# A nanobody against acylphosphatase

The target is acylphosphatase: MKKRLEAKVYGRVQVVMFRDFTQRNARKLGLTGFARNETDGTVWVVAEGEEEKLKLLLAKLNRGPMFARVEEVEIEWKEPSGKFRDFAIEYAN

The starting nanobody, numbered sequentially along its chain: DVQLVESGGGLVQPGGSLRLSCAASGFTFSIYTMGWFRQAPGKEREFIGAITVSSGTKFYAVSVKGRFTISRDNSKNTLYLQMNSLRPEDTAVYYCAAASRFSVYVDDFEYWGQGTLVTVSS

Here is the predicted structure of the unmutated complex.
């Protein structure tokens, strides 16, 4: 079943290659969407794909890359938009 | 036998606060992911928050972020939910649950309490 996961990740999660880690894992899992650093120090992750693969991605976000410290994660499940073709790293303007 | 016993529910006015407790026994509390779920009348059981074993990372549903705080005290085998700025929409039976590995999904939690009722009304 296809779903959309929206996650806001709090902690020491910028400057530790968190977006790169997320992109690599999402692509390996066949998920589309993006990860973006936010001005408040968080990382915003939007992922779409098979629900079981989204569960695996969420477990990866809980662990994070080396030197990251994931303290809190805010999650919401939504219906997929279907608008993503790949999993990208987005940048704030 | 595994037991999870919730307490601290009750009637509270909008804007008020409550602290729920969940006393756990019959398993090694410190190695389980603990979670809170709620079920309002006529609705399905909804994820509220979870606190993981290894890092103590806290997960929250967006509907309660900033208002609810999950915590645990492994020395007392107790899980807590501090609920602030309560709204009528928070009225539900609140359940404590345990999973042997990370999850935020109802179906992955193995042990459940019987629930404690929280009513938010004037």
């Amino acid at each position: 079943m296809k779903k959309r996961l929206e996650a806001k990740v709090y902690g020491r999660v910028q400057v530790v290659m968190f977006r790169d880690f997320t992109q690599r894992n999402a692509r390996k899992l066949g998920l589309t969407g993006f990860a973006r650093n936010e001005t408040d120090g968080t990382v915003w992750v939007v992922a779409e794909g098979e629900e079981e693969k989204l569960k695996l991605l969420l477990a990866k976000l809980n662990r994070g890359p080396m030197f990251a410290r994931v303290e809190e994660v805010e999650i919401e499940w939504k219906e997929p938009s279907g608008k993503f073709r790949d999993f990208a790293i987005e940048y704030a303007n | 036998d595994v037991q999870l016993v919730e307490s601290g529910g009750g009637l509270v006015q909008p804007g008020g606060s409550l602290r729920l407790s969940c006393a756990a026994s019959g398993f090694t509390f410190s190695i389980y992911t603990m979670g809170w779920f709620r079920q309002a009348p006529g609705k399905e059981r909804e994820f509220i928050g979870a606190i993981t074993v290894s890092s103590g990372t806290k997960f929250y549903a967006v509907s309660v972020k900033g208002r609810f705080t999950i915590s645990r005290d492994n020395s007392k085998n107790t899980l807590y939910l501090q609920m602030n700025s309560l709204r009528p929409e928070d009225t539900a039976v609140y359940y404590c649950a345990a999973a042997s590995r990370f999850s935020v999904y109802v179906d992955d939690f193995e042990y459940w309490g019987q629930g404690t009722l929280v009513t938010v009304s004037s």

All structures and outcomes here are computed rather than measured, with each effect judged at the interface of a predicted complex.

## CDR3 and the CDR2 strand

The first variant, R101E in the binder's CDR3, has higher predicted affinity than the starting design. Neither arginine nor glutamate keeps up a contact with the target, so the contacts do not explain the gain. Reversing the charge may act indirectly, through loop shape or longer-range electrostatics. R101E is carried forward, and this variant becomes the incumbent.

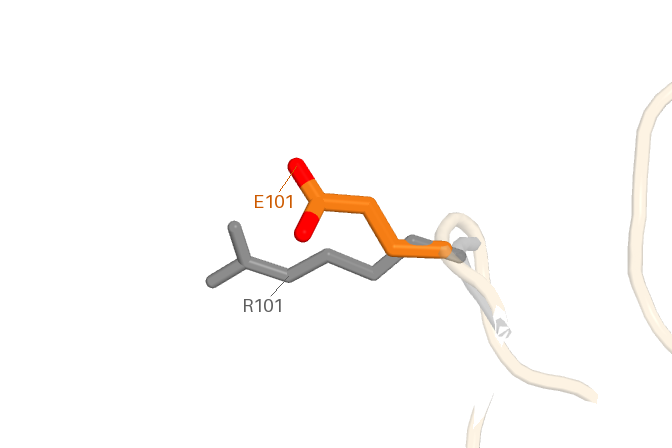
R101E, with the old side chain gray and the new one orange; target residues, blue in close-ups, are too distant to appear here. Here and below, any dashes link polar atoms that lie close in one sampled model; some don't hold up in repeat predictions, and the text doesn't count them.

V104W, also in CDR3, is expected to hurt binding badly. The valine rests against target L58 and I75, and tryptophan extends that reach to target K55 and W77. Its neighbours pay for this: binder F102 loses target A59 and N62, while binder Y105 trades its contact with target W77 for a hydrogen bond to target E51. The bulky indole probably displaces the surrounding loop.

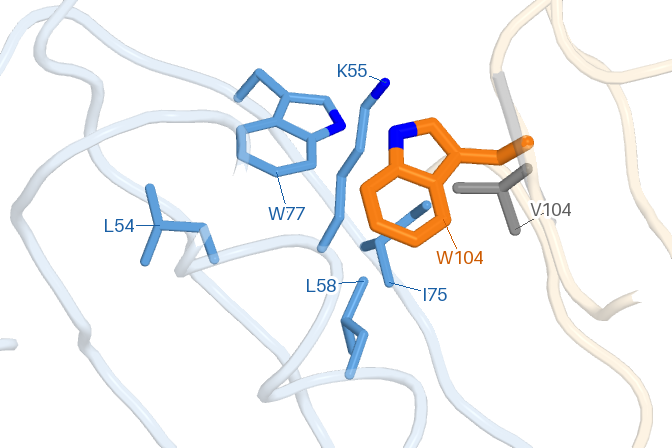
V104W beside target L54, K55, L58, I75 and W77.

With K58N in CDR2, predicted affinity is far lower than the incumbent's. Binder K58 forms backbone hydrogen bonds with target E71 and V73, as paired strands do, whereas the variant cannot be placed reliably on the target. Asparagine could in principle make the same bonds, but its weaker preference for strands, or the loss of a positive charge beside an acidic stretch, may undermine the pairing.

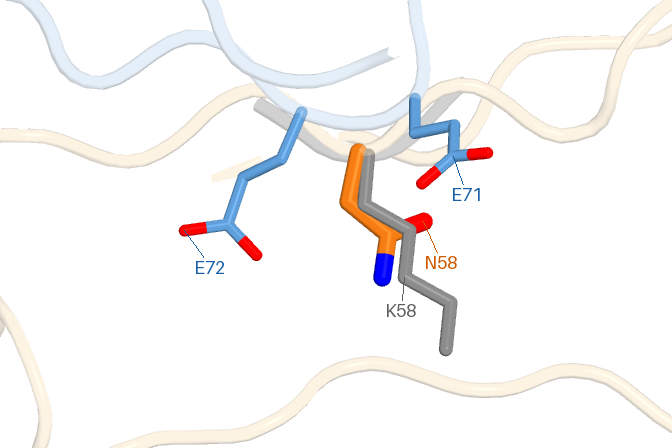
K58N with target E71 and E72.

F102L in CDR3 lowers predicted affinity. The phenylalanine lies across L58, A59 and N62 on the target helix, and leucine retains only N62. Binder V104 gains a contact with target W77, but that apparently cannot replace the coverage of a broad aromatic ring.

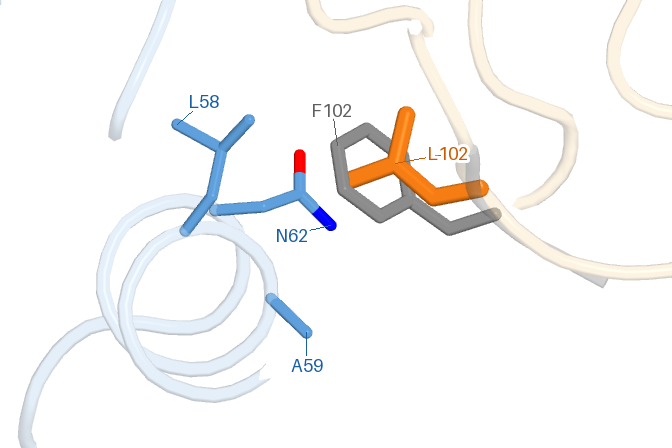
F102L with target L58, A59 and N62.

The CDR3 mutation V104A is expected to weaken binding greatly. Alanine lacks the branches with which valine meets target L58 and I75, and no dependable binding arrangement emerges. Together with the tryptophan result, this suggests a hydrophobic site with a narrow tolerance for size.

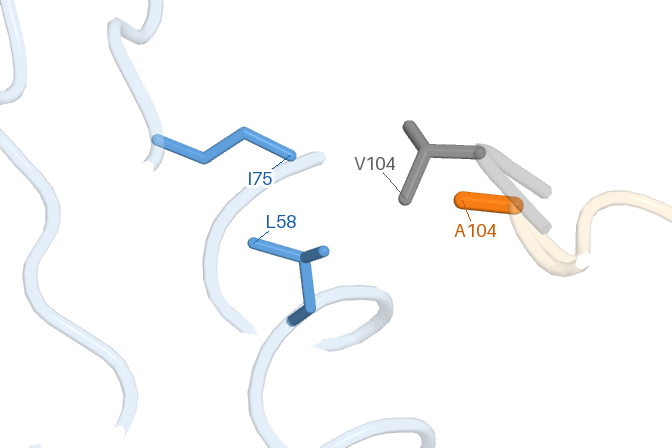
V104A laid onto the incumbent's pose, with target L58 and I75.

Predicted affinity falls steeply with F59Q in CDR2. Binder F59 bridges the target's helix and strand, touching L58 and N62 on one side and V73 on the other. With glutamine, the binder's placement becomes uncertain. A flexible polar amide is probably a poor filler for this largely nonpolar space. The incumbent still carries R101E alone.

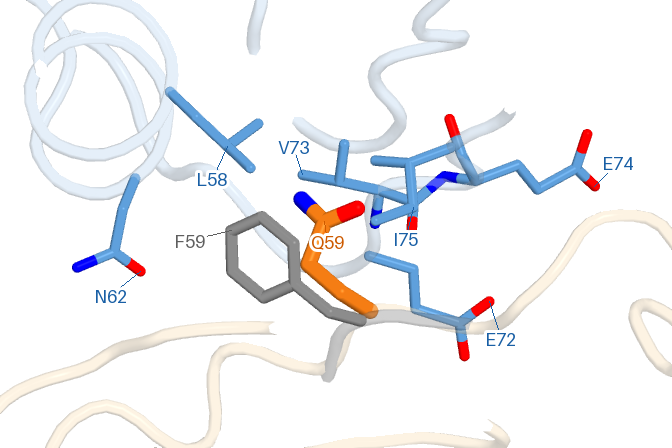
F59Q laid onto the incumbent's pose, with target L58, N62 and E72 through I75.

## Around target N62

T52I in CDR2 makes predicted affinity much higher. Both threonine and isoleucine only graze target N62, and the new contacts appear elsewhere: binder T57 meets target E71, binder F59 reaches target I75, and the binder's framework residue V62 touches target E74. Isoleucine keeps threonine's branched shape while replacing its hydroxyl with nonpolar bulk, which may brace CDR2 against the target strand. The incumbent is now T52I+R101E.

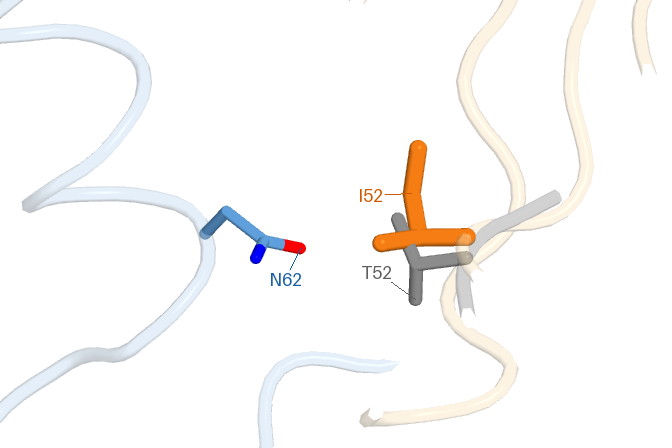
T52I with target N62.

F102P in CDR3 is expected to hurt severely relative to the new incumbent. The ring's contacts with target L58, A59 and N62 vanish, and proline makes no lasting ones of its own. Binder T57 gains a hydrogen bond to target N62 but leaves target E71. Proline probably lacks the reach to cover the helix, and it may also distort the loop.

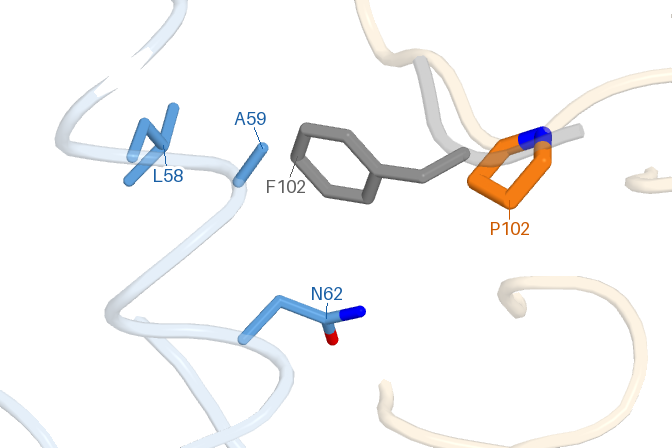
F102P beside target L58, A59 and N62.

For S55R in CDR2, predicted affinity is lower. The serine hydrogen-bonds to target N62. Arginine keeps such a bond and adds one to that residue's backbone, but it also lies against target R63, bringing like charges together. Binder V104 gains target L58 and binder D108 forms a salt bridge with target K55, while the strand contacts that arrived with T52I disappear. Repulsion and a looser fit along the strand plausibly outweigh the additions.

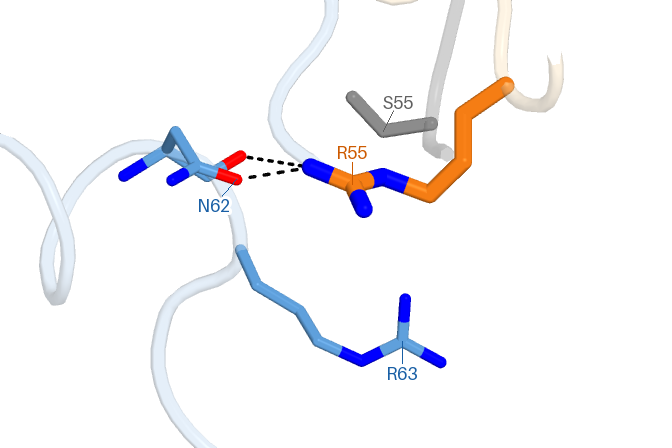
S55R with target N62 and R63.

F102L, this time made on T52I+R101E, gives much lower predicted affinity. Again leucine holds on to target N62 and gives up target L58 and A59. A new hydrogen bond from binder T57 to target N62 and a salt bridge from binder D108 to target K55 do not rescue it. In both backgrounds, an aliphatic side chain appears unable to stand in for the ring.

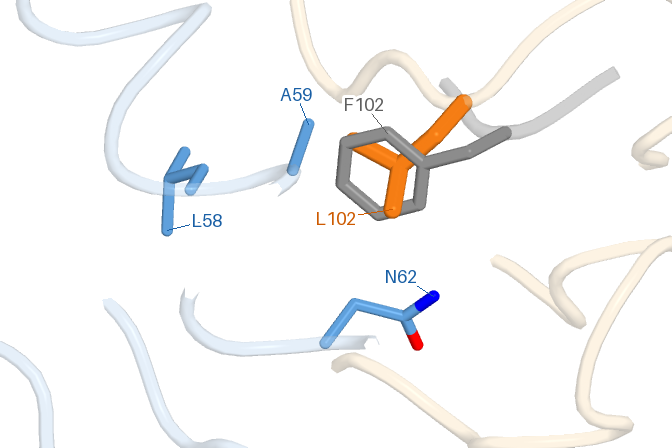
F102L in the T52I+R101E background, with target L58, A59 and N62.

A large drop in predicted affinity follows T57R in CDR2. The threonine hydrogen-bonds to the backbone of target V70 and nestles against target V70, E71 and E72. Arginine keeps the V70 bond and adds bonds to target N62, yet it loses target E72, and binder F59 parts from target L58 and I75. The long side chain seems to win its polar contacts at the expense of nearby hydrophobic packing.

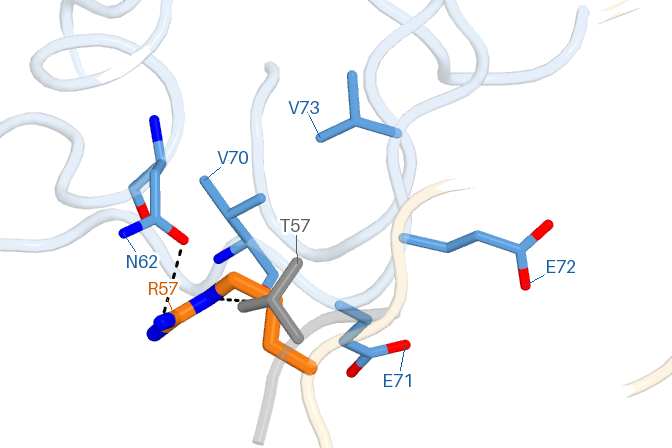
T57R with target N62 and V70 through V73.

S55K in CDR2 is expected to hurt binding considerably. Serine's hydrogen bond to target N62 is gone, and the lysine merely brushes target N62 and R63. Binder F59, V62 and F102 lose target I75, E74 and N62, respectively, although binder V104, Y105 and D108 gain target L58, E51 and K55. Like arginine, lysine puts a long cationic chain near target R63. Its failure to keep the hydrogen bond may explain why it fares worse.

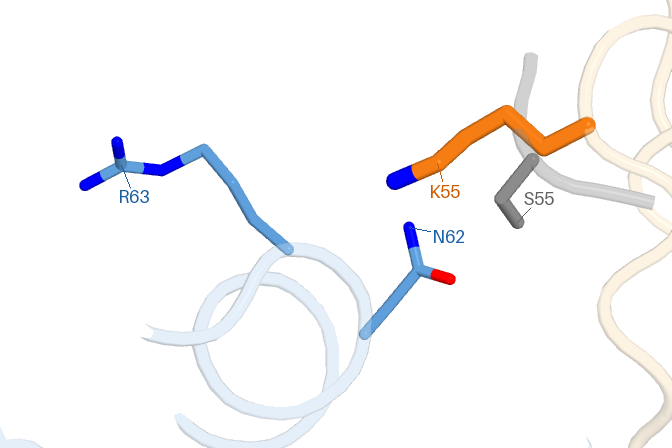
S55K beside target N62 and R63.

With T57W in CDR2, predicted affinity is far below the incumbent's. Threonine's close fit along target V70 to E72 gives way to a complex that cannot be modelled with confidence. Tryptophan removes the hydroxyl and adds a large rigid ring. Since arginine also fares poorly, this position probably has room only for a compact residue.

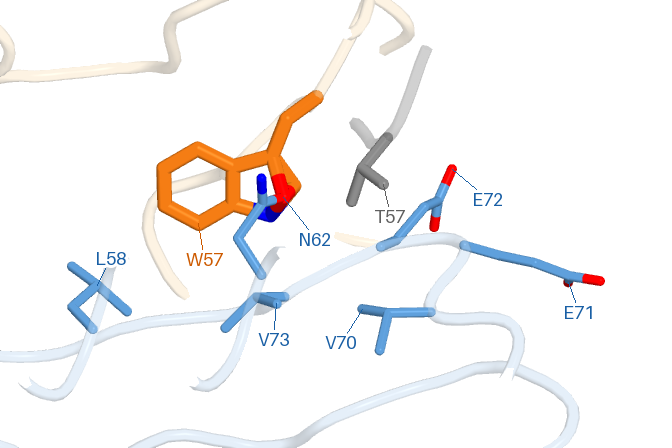
T57W with target L58, N62 and V70 through V73.

I52S in CDR2 sharply reduces predicted affinity. Serine makes a hydrogen bond to target N62, which isoleucine only skims, but binder T57 loses target E71 and binder F59 loses target I75. Both contacts arrived with T52I, which supports the inference that nonpolar bulk here helps position the neighbours and matters more than a direct bond. The incumbent keeps I52.

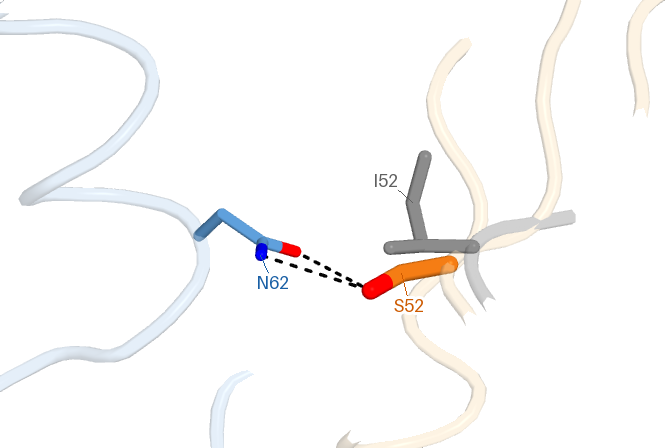
I52S with target N62.

## The CDR1 and CDR3 loops

T28I in CDR1 leaves predicted affinity essentially unchanged. Neither residue engages the target in a sustained way, so the change in polarity probably lies too far from the interface to matter. The mutation is not carried forward.

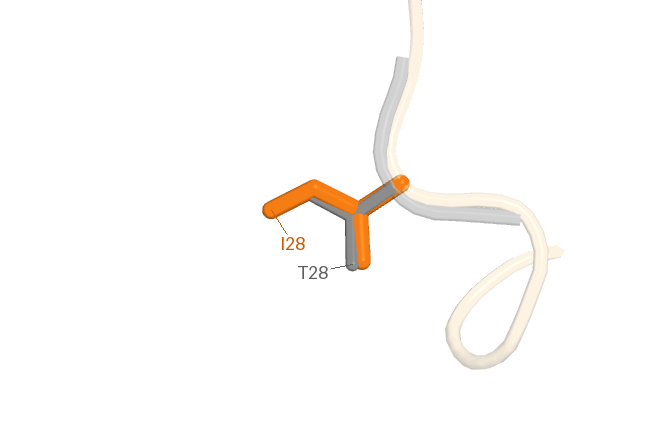
T28I, with no target residue near enough to be drawn.

Predicted affinity is much lower with F102A in CDR3. Alanine sustains none of the ring's contacts with target L58, A59 and N62, and no other contacts change. This is the cleanest indication that the phenyl ring itself matters, in agreement with the leucine and proline variants.

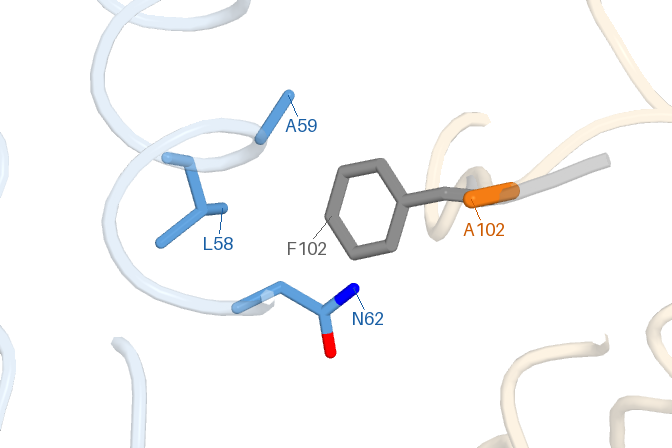
F102A with target L58, A59 and N62.

Y105R in CDR3 is expected to hurt substantially. The tyrosine leans on target K55 and W77. Arginine stays against target K55 and forms a salt bridge with target E51, but it gives up target W77. Binder D108 also pairs with target K55. These charge pairs, likely exposed to water, seem to be worth less than the aromatic contact they replace, and the incumbent stands.

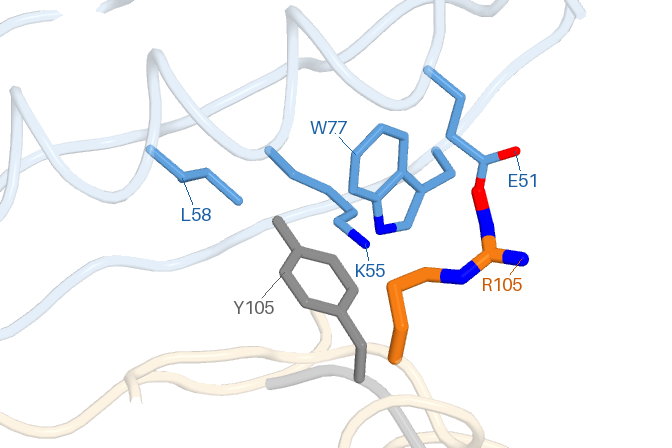
Y105R with target E51, K55, L58 and W77.

## The interface as a whole

The best design is T52I+R101E, with a confidently modelled interface and far higher predicted affinity than the start.

Its sequence is: DVQLVESGGGLVQPGGSLRLSCAASGFTFSIYTMGWFRQAPGKEREFIGAIIVSSGTKFYAVSVKGRFTISRDNSKNTLYLQMNSLRPEDTAVYYCAAASEFSVYVDDFEYWGQGTLVTVSS

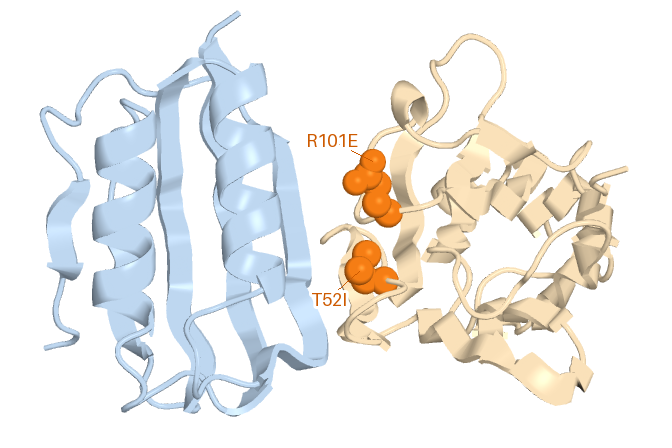
The final complex, with the target pale blue, the binder pale orange and the side chains of T52I+R101E as orange spheres.

The predictions favor a binder that pairs with the target's strand and covers the nonpolar surface between that strand and the helix. Binder K58, Y60 and V62 supply backbone hydrogen bonds along target E71, V73 and I75. The binder's framework residues F47 and K65 add contacts with target I75 and E74, though no variant tests them.

On the binder, the nonpolar surface is best served by aromatic rings at F59, F102 and Y105, with a medium-sized hydrophobic residue at V104. Small hydroxyl side chains suit S55 and T57, where they bond to target N62 and the backbone of target V70, and lysine is preferred to asparagine at binder position 58. Nonpolar, branched I52 and acidic E101 are favored despite making little or no direct contact.

The predictions argue against replacing those rings, enlarging binder T57, making binder V104 much larger or smaller, and placing long positive side chains near target R63. Extra hydrogen bonds and salt bridges are not expected to help when they come at the cost of close packing against this target's helix and strand.